# Fitting a minibinder to the helical face of YybR

How does a small protein cover a greasy patch without burying the polar groups around it unpartnered? That is the problem posed by our site on YybR, a putative HTH-type transcriptional regulator from Archaea, where helices present aliphatic and aromatic side chains among charged and hydrogen-bonding ones. Every structure and binding verdict here comes from prediction, and none has been measured.

The target sequence: MHSKKFTQKSHQNQVEEPIRDIICPMSDTICTISKSWTLLILWHLKVGKKRFNKIIEELGNISPKTLTKRLRELEDHGLVDRKRFNEIPPRVEYSLNQKGVELIKCFKYLDIWHSKWNYEK

The starting 87-residue binder: SDEELIKELIEEIEKALDSLIKAGGKLDKADMIILEVLILILMLVVPDEAEKVLKKALKKAKSPRAKKIIQKMLDKVKEYKKALANN

Predicted complex (target, then binder):
Amino acid sequence: MHSKKFTQKSHQNQVEEPIRDIICPMSDTICTISKSWTLLILWHLKVGKKRFNKIIEELGNISPKTLTKRLRELEDHGLVDRKRFNEIPPRVEYSLNQKGVELIKCFKYLDIWHSKWNYEK
Amino acid sequence: SDEELIKELIEEIEKALDSLIKAGGKLDKADMIILEVLILILMLVVPDEAEKVLKKALKKAKSPRAKKIIQKMLDKVKEYKKALANN
């Protein structure tokens, strides 16, 4: 019986992702946000705008190539804004836009699910 | 309370489905993601209500595109309910 296993994180690589298979039954669109790191990126941008390297630092194990890909997907889906400032060297910041904030707020409904675990809090 | 959250969730889904229907099945990507996340959550917590709300929207939908999208979501909810029954 191997429930509640906080598995060892891979070194630079992700362990198999069973959560993606569960979440991604609806459509190709929801599959985008179910990819590895995507929800964590959204969660970290919830507190405010951040530069690329700050996001890398906070997530720890994500490769720059993966983060670039995920941020592009989030921007293309209208959930994250990318802003380039005229500075030397140029500064780029990422933030949730209004729809990204709205998406994060949907997770309040998971409180219903949490109560089904018989936790008393 | 959980009942209040479920009612609110259903109301948000119904509003989003009405927007999908009014738009002829053409919501932008962000709004589609939000709708799909809301339906996913309702399916996980009250799957009978997820099926009910989608059947209602399917009857209201007029465009082939909106019907196809709603039917796809409904099929996924039915698959999930069948999986629950099979252990």
């Amino acid at each position: 019986m191997h429930s509640k296993k906080f598995t060892q994180k891979s070194h630079q690589n992700q362990v198999e992702e069973p959560i993606r298979d569960i979440i991604c039954p609806m459509s190709d669109t929801i599959c985008t946000i179910s990819k590895s790191w995507t929800l964590l990126i959204l969660w970290h941008l919830k507190v405010g705008k951040k530069r690329f390297n700050k996001i890398i630092e906070e997530l720890g194990n994500i490769s720059p190539k993966t983060l670039t890909k995920r941020l592009r997907e989030l921007e293309d889906h209208g959930l994250v804004d990318r802003k380039r400032f005229n500075e030397i060297p140029p500064r780029v910041e990422y933030s949730l836009n209004q729809k990204g904030v709205e998406l994060i707020k949907c997770f309040k409904y998971l409180d219903i699910w949490h109560s089904k675990w018989n936790y008393e809090k | 309370s959980d009942e209040e959250l479920i009612k609110e969730l259903i109301e948000e889904i119904e509003k989003a489905l009405d927007s999908l229907i009014k738009a002829g099945g053409k919501l932008d990507k962000a709004d589609m993601i939000i709708l799909e996340v809301l339906i996913l959550i309702l399916m996980l917590v009250v799957p009978d209500e997820a099926e009910k709300v989608l059947k209602k929207a399917l009857k209201k939908a007029k465009s082939p595109r909106a019907k196809k999208i709603i039917q796809k979501m409904l099929d996924k909810v039915k698959e999930y309910k069948k999986a629950l029954a099979n252990n």

The binder's second helix crosses the middle of the site, from the target's H77 past I30 and L103 to W113. Its first helix lies against the target's Y109 and I112, and its fourth reaches M26. Each mutant is built on and compared with the best design so far, the template. Mutations always refer to the binder.

## 1. D2Y and L5I

With D2Y and L5I, predicted binding is weaker. D2 rests against the target's I112 and hydrogen-bonds to its S115, whereas tyrosine only grazes its K116. I5 keeps leucine's contacts, but the binder's E8 loses a hydrogen bond to the target's Y109. The lost polar links may be the cost.

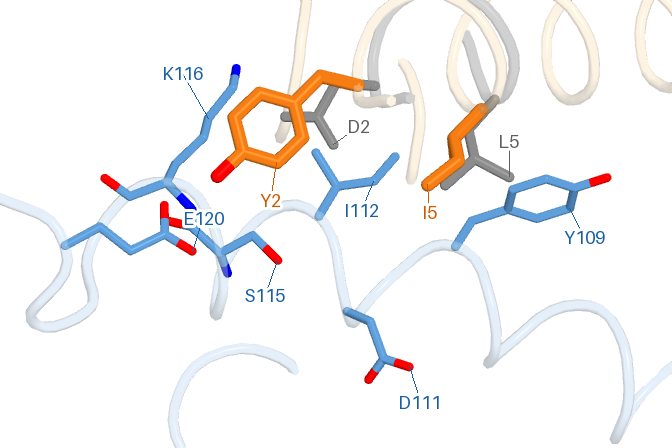
L5I and D2Y near the target's Y109, I112, S115 and K116, with old side chains gray, new ones orange and target residues blue. The close-ups each come from a single predicted structure, whose polar contacts are dashed; the text goes by what most predictions agree on, which may be fewer bonds.

## 2. I13T

I13T gives a better predicted binder and becomes the template. Neither isoleucine nor threonine at this first-helix position makes steady contact with the target, so the contacts do not explain the gain.

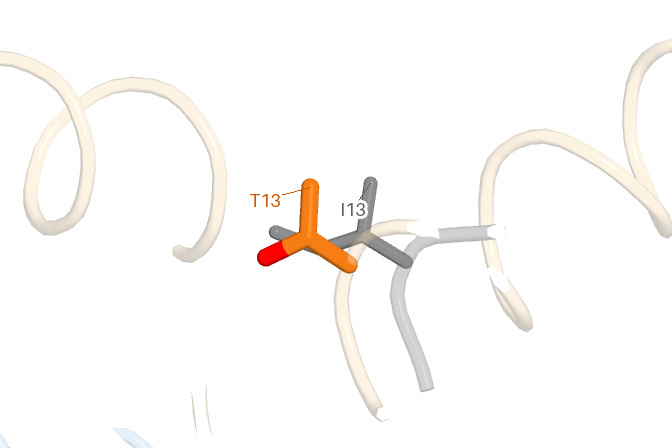
I13T, with no target residue close enough to draw.

## 3. E36W and L40A

Together, E36W and L40A are predicted to strengthen binding, and both are carried forward. In the template, E36 touches only the target's I30, and L40 has no steady partner. Tryptophan now spreads over the target's M26, S27, T29 and I30, while alanine, one turn along the second helix, meets its I23 and M26. A broad ring beside a small residue plausibly fits this largely nonpolar patch more closely, though we cannot divide the credit.

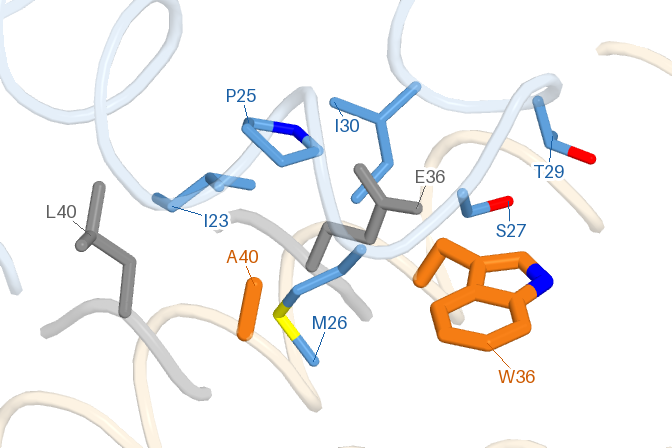
E36W and L40A with the target's I23, M26, S27, T29 and I30.

## 4. I34Y and L44Y

The double mutant I34Y, L44Y is a much poorer predicted binder. Position 34 shifts from the target's K99 and L103 to its E102 and C106. Y44 still touches the target's I22 and W113, and even hydrogen-bonds to the latter. That bond does not rescue the mutant, perhaps because rigid rings fit poorly where branched aliphatic chains sat.

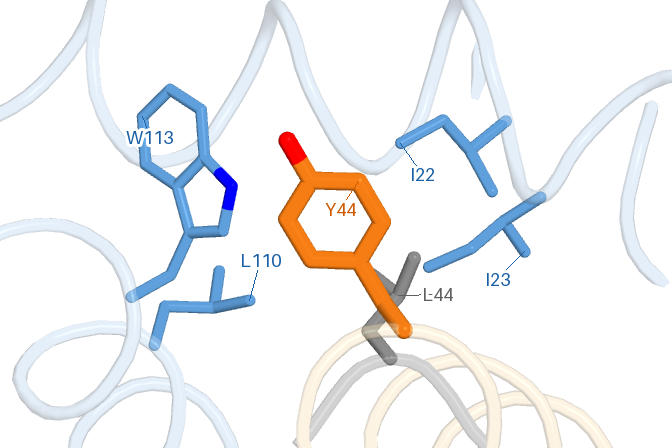
L44Y with the target's I22, I23, L110 and W113.

## 5. L5E, K29R and W36E

The predicted effect of L5E, K29R and W36E is negative. Positions 5 and 29 keep their partners, although E5 brings a charge against the target's Y109 and I112. E36 trades tryptophan's broad coverage for a hydrogen bond to the target's S27. Both glutamates replace nonpolar surface, and either could be responsible.

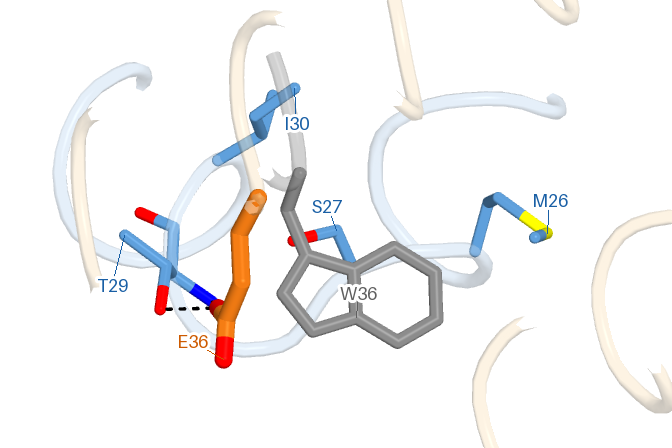
W36E with the target's M26, S27, T29 and I30.

## 6. W36Y and V45F

By the model, W36Y with V45F is far less likely to bind. Y36 covers most of tryptophan's patch but misses the target's T29. V45 touches the target's I112 and makes a backbone hydrogen bond to its K116; phenylalanine gives up both for its L110 and W113. Contacts also disappear at binder positions 34, 40 and 41, suggesting that the helix sits differently.

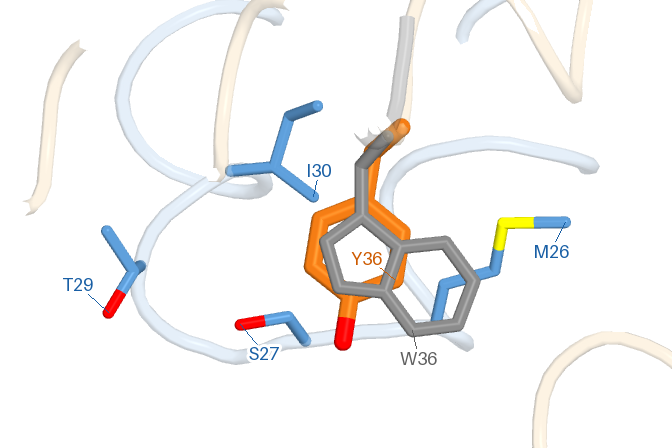
W36Y with the target's M26, S27, T29 and I30.

## 7. L5W, L38Q and I41M

Predicted binding is much weaker with L5W, L38Q and I41M. W5 adds contact with the target's W113, and Q38 sets a polar amide against its C106. M41 keeps the target's L110 and reaches its I23, but leaves C106 and Y109. The binder's V45 also loses its hold. Extra reach may count for little when the central packing is disturbed.

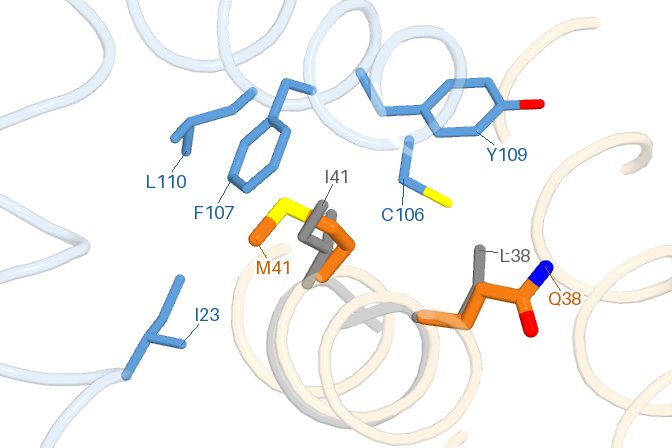
I41M and L38Q with the target's I23, C106, F107, Y109 and L110.

## 8. L5I, K29E and A40V

Combining L5I, K29E and A40V yields a poorer predicted binder. Yet I5 keeps its partners, E29 gains a hydrogen bond to the target's H77, and V40 adds the target's I30 to I23 and M26. The contacts show no obvious loss; crowding by valine or the reversed charge at 29 might be at work.

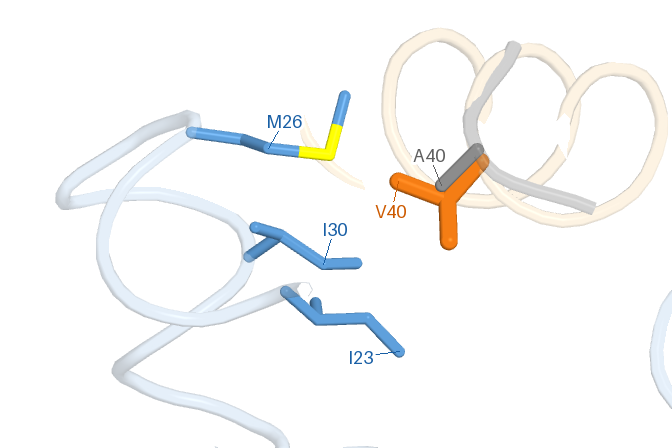
A40V with the target's I23, M26 and I30.

## 9. D2N, E8K and K29S

D2N, E8K and K29S leave predicted binding about the same, so the template stays. N2 remains against the target's I112, and S29 hydrogen-bonds to its H77. K8 loses the salt bridge to the target's K108 and the hydrogen bond to its Y109, but the binder's E12 takes over the latter. This polar edge appears able to compensate.

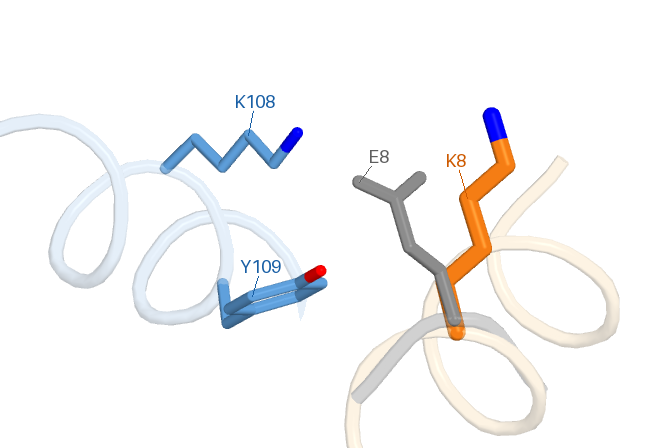
E8K with the target's K108 and Y109.

## 10. D2E and I6V

The predicted effect of D2E with I6V is neutral. Both positions stay against the target's I112, and the longer glutamate also hydrogen-bonds to its S115. These conservative mutations preserve the local chemistry, and neither is kept.

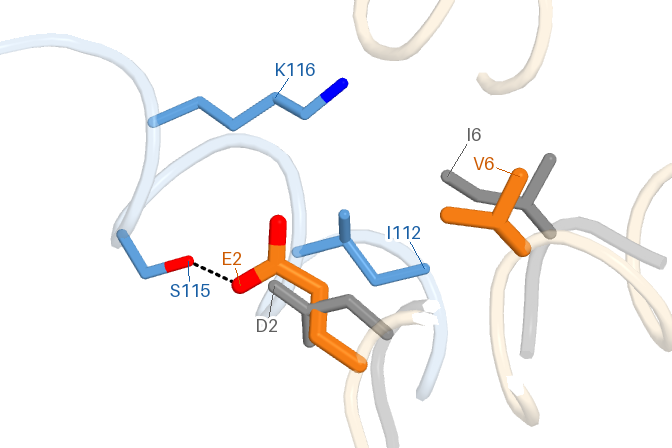
D2E and I6V with the target's I112, S115 and K116.

## 11. L5I

L5I alone makes no real difference to predicted binding. Either isomer lies against the target's Y109 and I112. This points toward D2Y in mutant 1, and K29E or A40V in mutant 8, as the likelier liabilities.

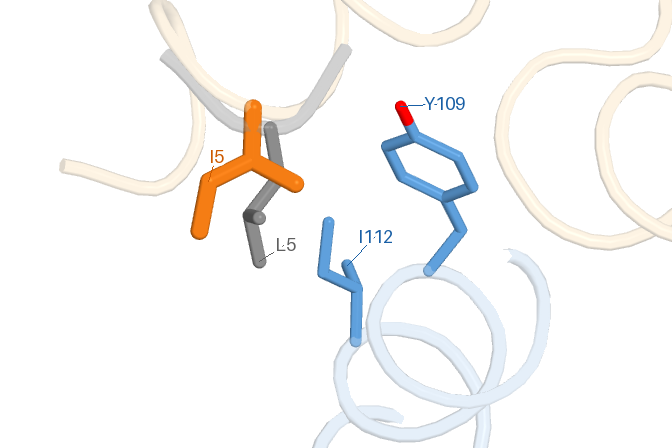
L5I with the target's Y109 and I112.

## 12. I39F

I39F is predicted to weaken binding. Isoleucine just brushes the target's M26, and phenylalanine finds no steady partner. Nearby, the binder's W36 loses the target's S27 and T29, and its A40 loses M26. The ring probably acts indirectly, by unsettling its neighbours.

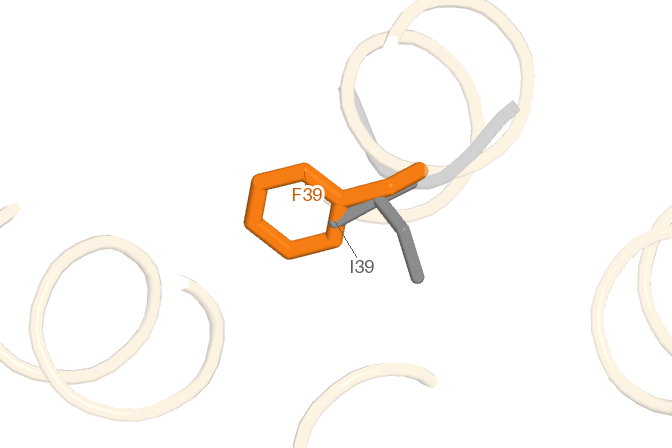
I39F, with the old binder laid onto the new pose and no target residue close enough to draw.

## 13. Y80F

With Y80F, predicted binding is essentially unchanged. Removing this fourth-helix hydroxyl firms up a faint contact with the target's I22, while the binder's V45 loses its backbone hydrogen bond to the target's K116. The two may offset each other, and tyrosine stays.

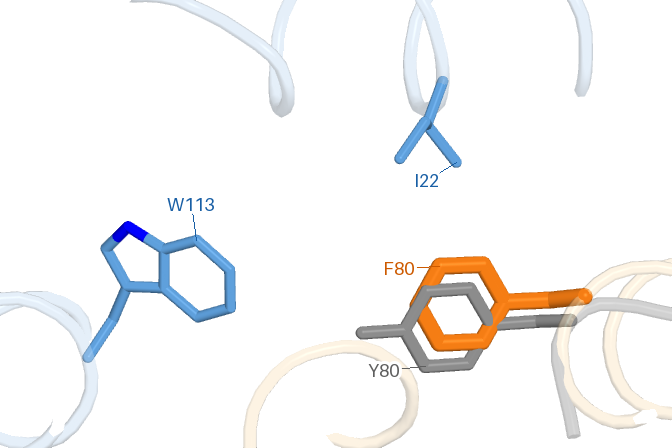
Y80F with the target's I22 and W113.

## 14. I6K, I34L and W36T

I6K, I34L and W36T make a far poorer predicted binder. K6 still touches the target's I112, and L34 keeps its L103 while exchanging K99 for E102. Of tryptophan's partners, T36 retains only I30, and the binder's L44 parts from the target's W113. Lost coverage at 36 is a plausible cause, though it is not isolated.

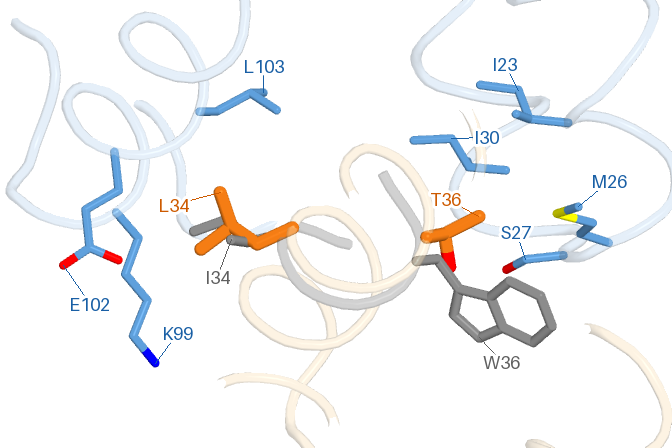
W36T and I34L with the target's M26, S27, I30, K99, E102 and L103.

## 15. L9I, D31E and I41L

The predicted effect of L9I, D31E and I41L is negligible, and the template stands. I9 stays on the target's Y109, and L41 on its C106, Y109 and L110. E31 keeps the salt bridge to the target's K99 and escapes the like charge of its E102, without evident net benefit. Similar side chains seem to do similar jobs here.

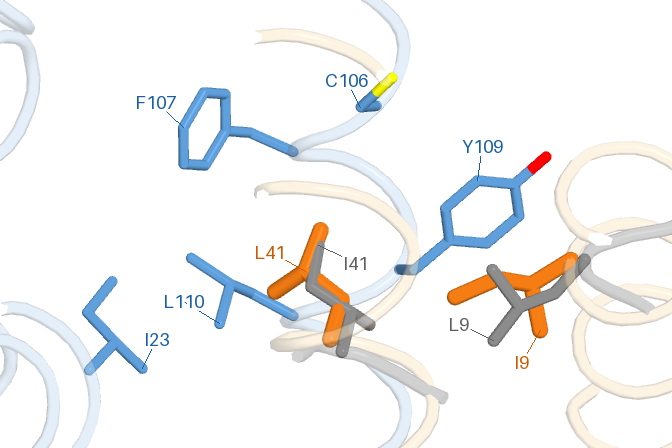
I41L and L9I with the target's I23, C106, F107, Y109 and L110.

## 16. D2N, I33T and A83S

Predicted binding is stronger with D2N, I33T and A83S, and all three enter the template. N2 adds a hydrogen bond to the target's S115, while position 83 stays clear of the interface. The binder's T33 keeps the target's T29 and I33, gives up L103, and now hydrogen-bonds to H77. Threonine offers both a methyl and a hydroxyl, which may suit this border between nonpolar and polar surface, but no mutant tests I33T alone.

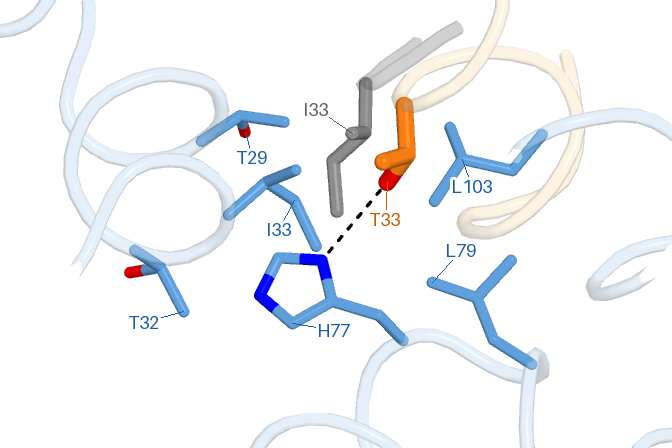
I33T with the target's T29, I33, H77 and L103.

## 17. L9N, T33P and K72E

L9N, T33P and K72E make binding far less likely, by the model. No reliable arrangement of the complex emerges, so we have no new contacts to read. In the template, L9 touches the target's Y109, T33 bonds to its H77, and K72 skims its M26. Proline could distort the second helix and asparagine removes nonpolar surface, but these are conjectures.

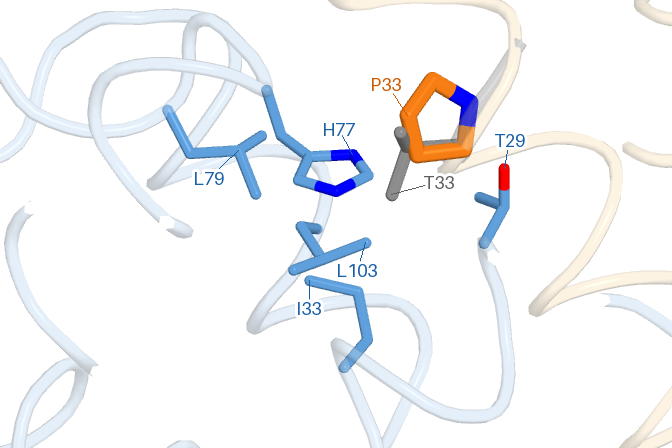
T33P laid onto the earlier design's pose, with the target's T29, I33, H77 and L103.

## 18. A40G

The predicted effect of A40G is negative. Alanine's methyl meets the target's I23, M26 and I30, whereas glycine hardly reaches the first two. The binder's T33 also loses its hydrogen bond to the target's H77. Glycine probably leaves a gap and makes the helix less stable.

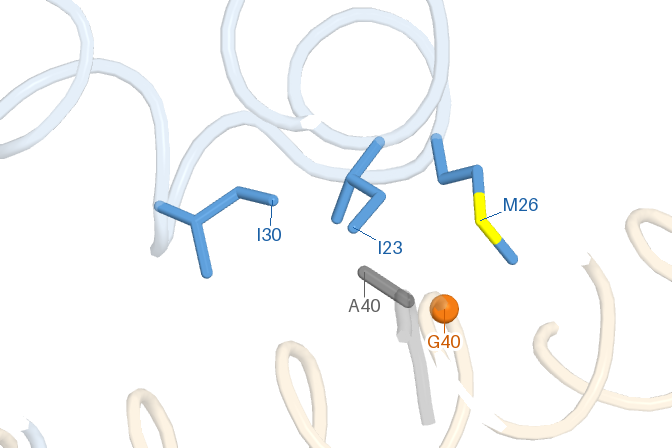
A40G with the target's I23, M26 and I30.

## 19. L44M

L44M is predicted to weaken binding sharply. Leucine nestles among the target's I22, I23 and W113; methionine keeps W113 but trades the other two for I19. The hydrogen bonds from the binder's N2 and T33 vanish as well. Since tyrosine here was also part of a much poorer predicted binder, the site seems to need leucine's branched shape as well as its greasiness.

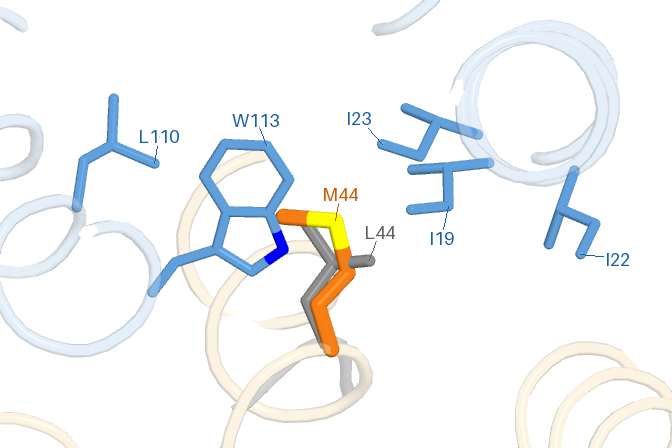
L44M with the target's I19, I22, I23, L110 and W113.

## What this target wants

The best design is mutant 16, carrying D2N, I13T, I33T, E36W, L40A and A83S. It is a far better predicted binder than the start, with a confidently modelled interface.

Its sequence: SNEELIKELIEETEKALDSLIKAGGKLDKADMTILWVLIAILMLVVPDEAEKVLKKALKKAKSPRAKKIIQKMLDKVKEYKKSLANN

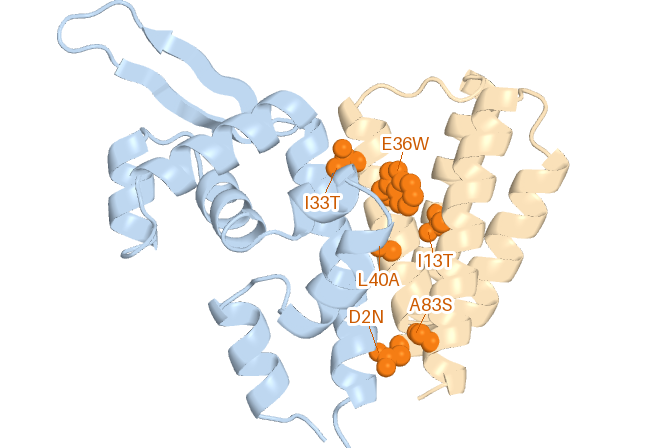
The final complex, with the target pale blue, the binder pale orange and side chains that differ from the start as orange spheres.

The predictions favor a closely fitted second helix. They favor tryptophan at 36 over the target's M26, S27 and T29, alanine at 40 against its I23, M26 and I30, and leucine at 44 among its I22, I23 and W113. The binder's I34, V37, L38, I41 and V45 complete the nonpolar strip, and L5, I6 and L9 cover the target's Y109 and I112. The evidence is most direct at 40 and 44, where single mutations were tried.

Around that strip, the favored design has modest polar partners: N2 for the target's S115, T33 for its H77, and D31 for its K99. Conservative swaps appear tolerated at binder positions 2, 5, 6, 9, 31 and 41.

The predictions argue against glycine at 40, methionine at 44 and phenylalanine at 39. Less certainly, because these came in combinations, they disfavor shrinking 36, adding rings at 2, 34, 44 or 45, and putting proline at 33. An extra contact or hydrogen bond is no guarantee of stronger predicted binding; the fit of the whole helix seems to matter more.